Designing a minibinder for a thioredoxin-like protein

The site posed a problem of mixed chemistry: its helices set leucine and methionine beside charged side chains, with loops on either flank, so a binder had to cover nonpolar surface without stranding polar groups. The target was a thioredoxin-like fold domain-containing protein from Lautropia dentalis, and the starting design was a 73-residue minibinder. All structures and binding outcomes here were computed, not measured.

Target sequence: MDGHFEGTPPPVIQYVDKLAGFREGKGAPGDTVYIFFDPRCPYCRAAYNGTRTHVRQGATIKWIPVALLGRREPTPDGKYLDQKGMRLSATILQNGDPAFLERVLGRKEPIETAPAGATVNNLLDNEKMMTLLFQASPDSGDAGVPAALYLDHRTGIARLTTGLSEQVIREDILGKP

Starting binder: MGKVKLTKKKIKRILSIFKKEIKEQKKNRKTPSVFGQPPKSYKPSWLEILKAIYSPKQFKILLKRIKEVYKNQ

Modelled complex:
């Protein structure tokens, strides 16, 4: 019973395609590699920098921000709960263009703003989807970034790569440039 | 990923997510977020995400167990 990981495109791919994120390329959801990332993760920055040639050559990537490394902590005065890691990911979603993504992932610029509530809700839903995808995977251990969801066209089955270096995403999933 | 199996271990891990969510909701009632309340107009929910991942038969099993978690809290 493989359920929603098979189809044209599989329902899991159709759902992930609706998540808030940044699309590079013009491919359909079945031709898109969905990469969950946290902008504070060095491996995610390496994956971004290592995929620029693939995108220029026609690969389609959707970058889906999460804040898995951010935790809710009381402010020093104890009056509020804060999530400083969430601020950066939410700021990326709120500003919403590829040039801003390049500034953050490519050039590592520190940018914080107060996000709108809708942007935070989109980010929380990205994290929920990633969390449950890892629970569904037969081979996954702990959730980790970068993670890629894509349709394997040879089998028609959606696949999740877990605990991966950017080299696997660049060379095995997207192909050599 | 071939076949997605819904094992007892996976059910337990999924239920722990909902138990943690209830615990955080109780905390948030007493200590507001610096981000405020998210607007209700945007919803995929945990249940909609589970429907995207699991088959209808698997989801029915999960939904029954999740309802029991909320009933017992």
């Amino acid at each position: 019973m493989d359920g929603h990981f098979e189809g044209t495109p599989p329902p899991v791919i159709q759902y992930v395609d609706k998540l808030a994120g940044f699309r590079e390329g013009k491919g359909a959801p079945g031709d898109t590699v969905y990469i969950f990332f946290d902008p504070r993760c060095p491996y995610c920055r390496a994956a971004y920098n290592g995929t620029r040639t693939h995108v220029r050559q026609g690969a389609t990537i959707k970058w889906i921000p999460v804040a898995l490394l951010g935790r809710r902590e009381p402010t020093p005065d104890g009056k509020y709960l804060d999530q400083k890691g969430m601020r950066l990911s939410a700021t990326i979603l709120q500003n919403g263009d590829p040039a801003f993504l390049e500034r953050v992932l490519g050039r590592k610029e520190p940018i914080e703003t107060a996000p709108a509530g809708a942007t935070v809700n989109n980010l929380l839903d990205n994290e929920k989807m990633m969390t449950l995808l890892f629970q569904a995977s037969p081979d996954s251990g702990d959730a980790g970034v970068p993670a890629a969801l894509y349709l394997d066209h040879r089998t028609g089955i959606a696949r999740l790569t877990t605990g991966l270096s950017e080299q696997v995403i660049r060379e095995d999933i997207l192909g050599k440039p | 990923m071939g076949k997605v199996k819904l094992t007892k271990k996976k059910i337990k891990r999924i239920l722990s997510i909902f138990k943690k969510e209830i615990k955080e909701q109780k905390k948030n009632r007493k200590t507001p977020s610096v981000f405020g309340q998210p607007p209700k107009s945007y919803k995929p929910s945990w249940l909609e995400i589970l429907k995207a991942i699991y088959s209808p038969k698997q989801f029915k099993i999960l939904l029954k167990r999740i309802k029991e978690v909320y009933k017992n809290q």

In the starting model, the binder's first helix touched target T131 and Q135, its second lay against target Y15, K128, M129 and L132, and the loop between them reached target Y80 and L81. Each candidate was made by editing the running best, initially this design.

1. The first candidate carried V34D and Y42T. Binder V34 had rested on target Y80 and D82, with a backbone hydrogen bond to L81, while binder Y42 lay against target N121 and D125. According to the prediction, the variant bound worse than the running best and was dropped. It had no reliable pose, though a new carboxylate near target D82 may have been repelled.

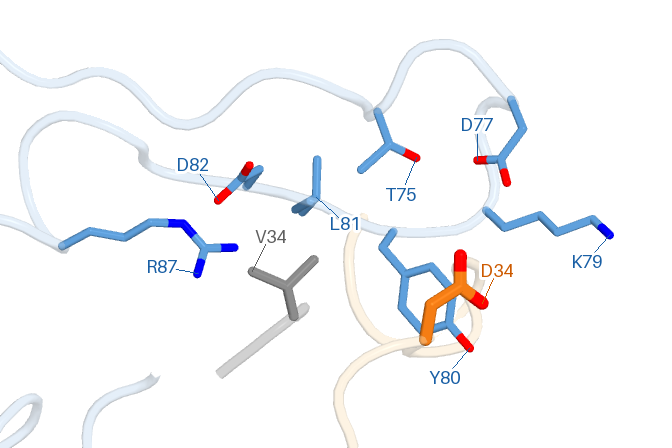
V34D near target Y80, L81 and D82, overlaid on the earlier pose, with the old side chain gray, the new one orange and target residues blue. Dashes in these pictures mark polar contacts in a single prediction; the description keeps to bonds found in a majority of the models.

2. Next came I17L, K27I, N28Y and V34P. Binder I17 had touched target T131, N28 had hydrogen-bonded to target R72, V34 sat as before, and K27 had no consistent partner. The binder bearing these edits was predicted to outperform the running best and replaced it. L17 now also reached target L132 and Q135, I27 met target K79, and Y28 lay against target R72, while P34 made no lasting contact. Broader nonpolar packing probably helped, though no edit could be credited alone.

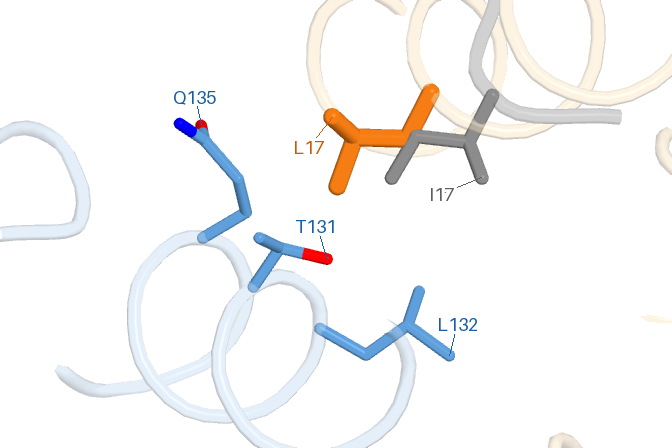
I17L beside target T131, L132 and Q135.

3. K10L was paired with Y42S. Binder K10 had hydrogen-bonded to the backbone of target Q135 and S137; Y42 no longer had a regular partner. The pair greatly impaired predicted binding and was discarded. No dependable pose emerged, but leucine's side chain cannot donate hydrogen bonds, making that loss a reasonable suspect.

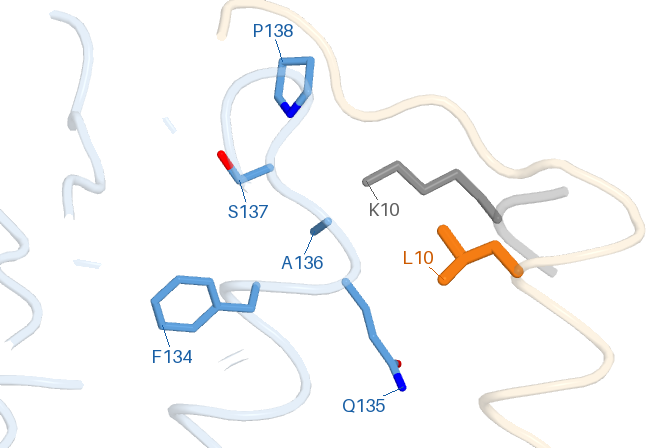
K10L beside target Q135, A136 and S137.

4. This candidate combined L17V, F18K, E24K and E48L. On the target, the binder's L17 had touched T131, L132 and Q135, its F18 had met L132, its E24 had grazed R72, and its E48 had rested on Y15. Computed binding after these edits was far weaker, and none was kept. The pose was uncertain, but the new lysines plausibly put charge against nonpolar target L132 and near positive target R72.

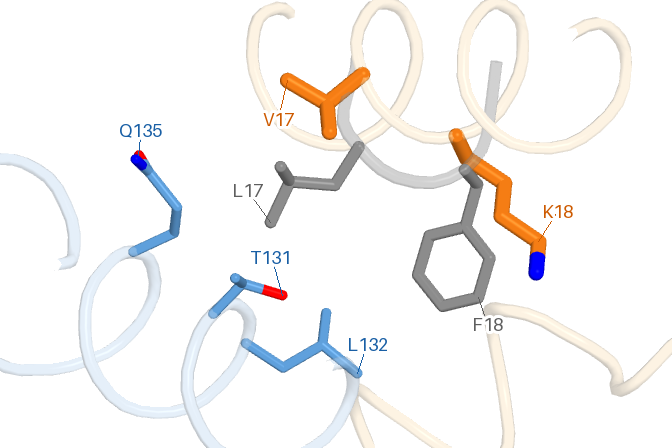
L17V and F18K near target T131, L132 and Q135, overlaid on the earlier pose.

5. Y28W and E48W replaced binder residues lying against target R72 and Y15, respectively. Benchmarked against the running best, the variant ranked far lower for predicted binding and was set aside. With no trustworthy pose, I could only suspect that one of the bulky indole rings fitted poorly.

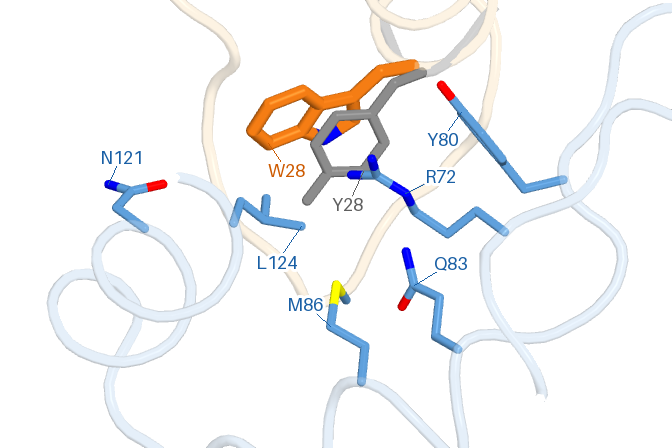
Y28W near target R72, Y80 and L124, overlaid on the earlier pose.

6. K10R and L17K altered the binder lysine bonded to the target backbone and the leucine on target T131, L132 and Q135. With these edits, the model indicated much looser binding, so the running best stood. The complex had no settled pose. Arginine preserved the charge at position 10 but changed its geometry, and lysine at 17 may have been costly to bury.

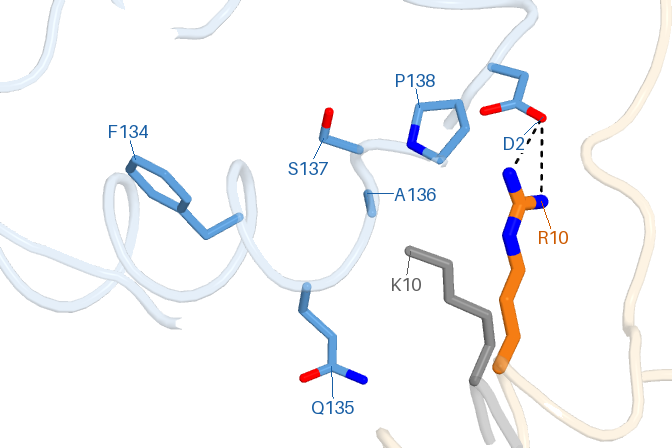
K10R beside target Q135, A136 and S137.

7. K3H, K10M, K43R and Y54L came together. Besides K10's backbone bonds, binder K3 had touched target D2, K43 had formed a salt bridge with target D125, and Y54 had hydrogen-bonded to target H4 and A136. The variant was predicted to bind far worse and was rejected. In a shifted pose, M10 merely packed against target A136 and P138, H3 brushed target E6, R43 only skimmed target D125, and L54 disengaged. Losing these polar links probably outweighed the gains elsewhere.

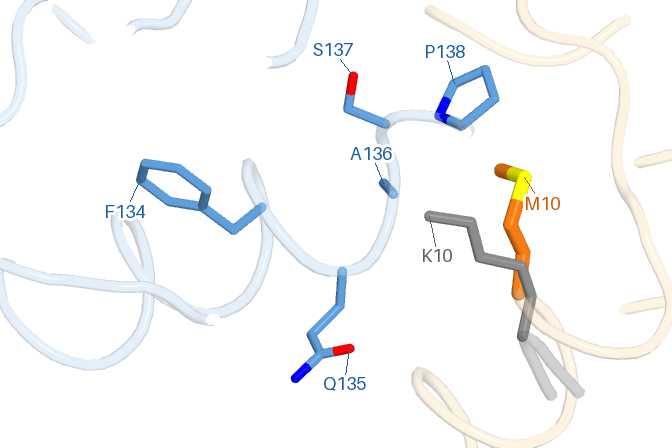
K10M beside target A136, S137 and P138.

8. L17V returned, now with I22L. Binder L17 had covered target T131, L132 and Q135, whereas I22 had no persistent contact. This binder outperformed the running best in the prediction, and both edits were carried forward. V17 kept the same partners, L22 remained unengaged, and binder R13 gained a hydrogen bond to the backbone of target G141. The contacts did not clearly explain the gain, but valine's fit suggested that candidate 4 had suffered from its other edits.

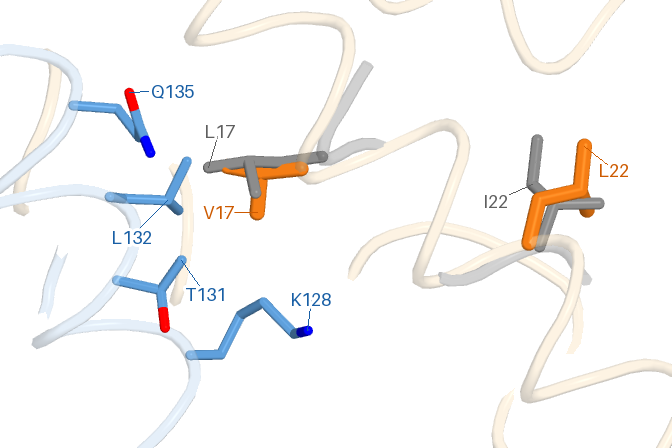
L17V and I22L, with target K128, T131, L132 and Q135.

9. S33V and S45A removed hydroxyls from the binder. S33 had no stable partner, and S45 had only brushed target D125 and M129. The edits severely impaired modelled binding and were abandoned. The pose moved, A45 grazed target Y15 and M129, V33 stayed unengaged, and binder I49 lost target L132. Such light contacts at the edited positions hardly explained so large a fall.

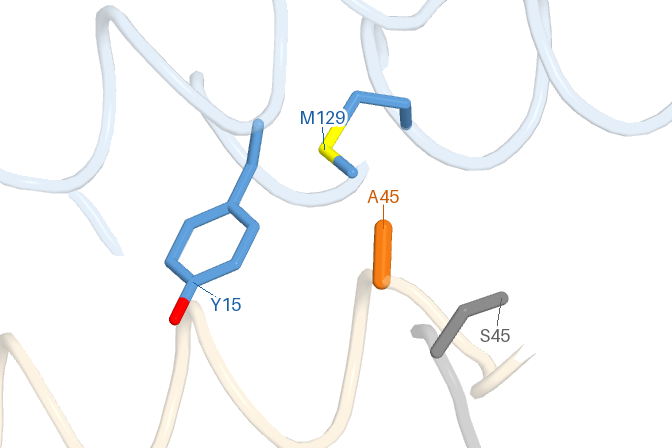
S45A near target Y15 and M129, with the old binder overlaid on the new pose.

10. The edits here were K3Q, V4I, I49L and Y54H. Binder K3 had touched target M1, V4 had met target F5 and P138, I49 had lain on target Y15, L132 and L133, and Y54 had hydrogen-bonded to the backbone of target A136. Predicted binding was much weaker, leaving the running best unchanged. The binder shifted: L49 kept its partners and added target M129, but I4 only grazed target A136, and Q3 and H54 lost contact. The damage therefore seemed likelier to lie outside position 49.

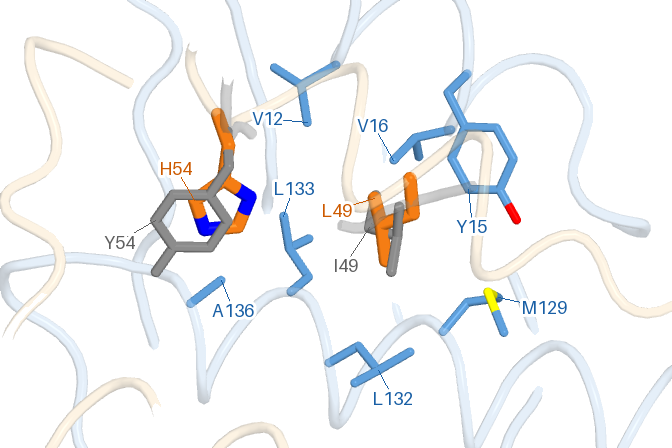
I49L and Y54H, with target Y15, M129, L132, L133 and A136.

11. K10I and R13K changed neighbors on the binder's first helix. K10 had bonded to the backbone of target Q135 and S137, and R13 to target Q135 and the backbone of G141. Against the running best, the variant ranked far lower for computed binding and went no further. No convincing pose remained. Isoleucine has no side-chain donor and lysine offers fewer than arginine, so this hydrogen-bond network may have unravelled.

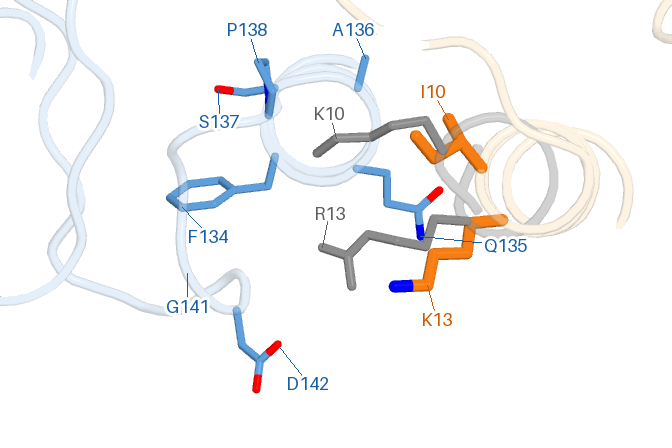
R13K and K10I beside target Q135, S137 and G141.

12. E21D accompanied Q58I. Binder E21 had packed against target K128 and formed a salt bridge with it; Q58, in the third helix, had no regular contact. The prediction was for much looser binding, and neither edit stayed. The pose was unresolved, though aspartate, a methylene shorter, may have fallen short of the lysine.

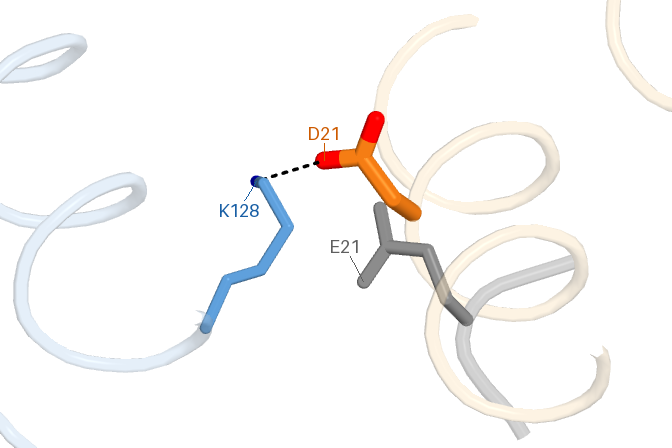
E21D beside target K128.

13. S45K and A52L lengthened side chains on the binder's second helix. S45 had skimmed target D125 and M129, and A52 had touched target Y15. According to the prediction, this variant bound better, and it became the running best. K45 formed a salt bridge with target D125, while L52 spread across target P11, V12 and Y15 and made a backbone hydrogen bond to target H4. Each apparently matched its surroundings, one by charge and the other by nonpolar packing, though their shares were not separated.

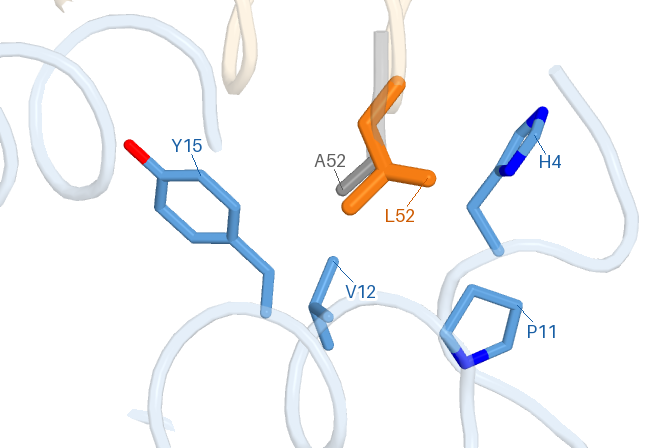
A52L beside target H4, P11, V12 and Y15.

14. Y42S reappeared with W46M. Binder Y42 had lacked a steady partner, while W46 had hydrogen-bonded to target D125 and lain against it and K128. The binder bearing this pair was expected to outperform the running best and took its place. In a shifted pose, S42 hydrogen-bonded to target D125 and M46 settled on target K128, M129 and L132. Serine seemed to inherit tryptophan's polar role while flexible methionine covered the nonpolar surface. Its showing here also pointed toward K10L as the trouble in candidate 3, although the background differed.

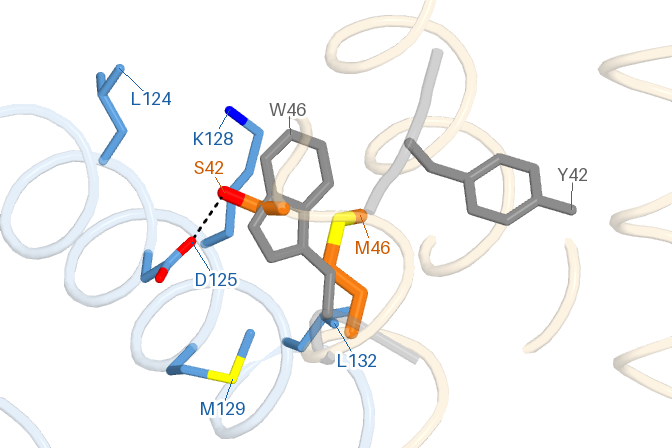
W46M and Y42S beside target D125, K128, M129 and L132.

15. I14F was combined with E21A. Binder I14 had lightly touched target L132 and Q135, and E21 still paired with target K128. These edits sharply impaired predicted binding and were not retained. No credible pose was found. Alanine could not keep the salt bridge, and phenylalanine may have crowded the interface.

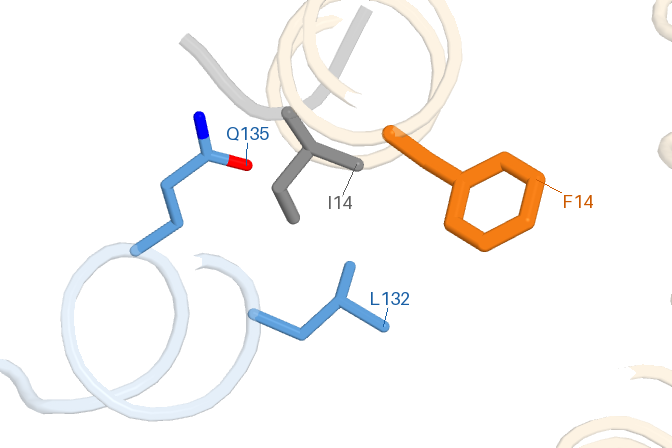
I14F beside target L132 and Q135.

16. E24R came with I49E. Binder E24 had formed salt bridges with target R71 and K128, despite lying near target E127; I49 had nestled among target V12, Y15, M129, L132 and L133. Modelled binding afterward was far weaker, and the running best was kept. R24 lost the bridges and faced the like charge of target K128. E49 hydrogen-bonded to target Y15 but left V12, L132 and L133. Both charge repulsion and lost hydrophobic packing probably contributed.

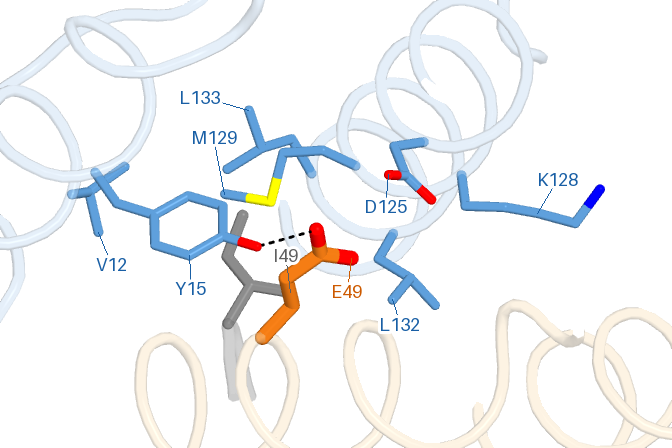
I49E among target V12, Y15, M129, L132 and L133.

The best design overall was candidate 14, with a confidently modelled interface and far better predicted binding than the start. It carried I17V, I22L, K27I, N28Y, V34P, Y42S, S45K, W46M and A52L.

Final binder: MGKVKLTKKKIKRILSVFKKELKEQKIYRKTPSPFGQPPKSSKPKMLEILKLIYSPKQFKILLKRIKEVYKNQ

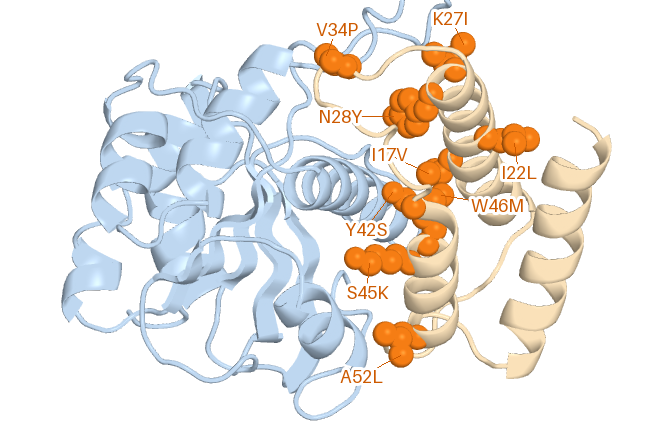
The final complex, with the target pale blue, the binder pale orange and side chains that differ from the start as orange spheres.

Since edits always came in groups, the preferences of individual positions remained inferences. The predictions favored a nonpolar center: binder V17 on target T131 and L132, M46 and I49 over target M129 and L132, and L52 on target P11 and Y15. On the flank, binder I27 and Y28 covered target Y80, while P34 and F35 met target L81 and Q83.

Around that center, the predictions favored matched polar groups: glutamates at binder 21 and 24 for target K128, and a small hydroxyl at 42 and a lysine at 45 for target D125. They also favored keeping binder K10, R13 and Y54 against the target stretch from Q135 to S137; every candidate replacing one of them fared much worse. What they disfavored was charge at the nonpolar binder positions 17, 18, 34 and 49, positive charge at 24, a shorter side chain at 21, and, more tentatively, bulkier aromatics at 14, 28 and 48.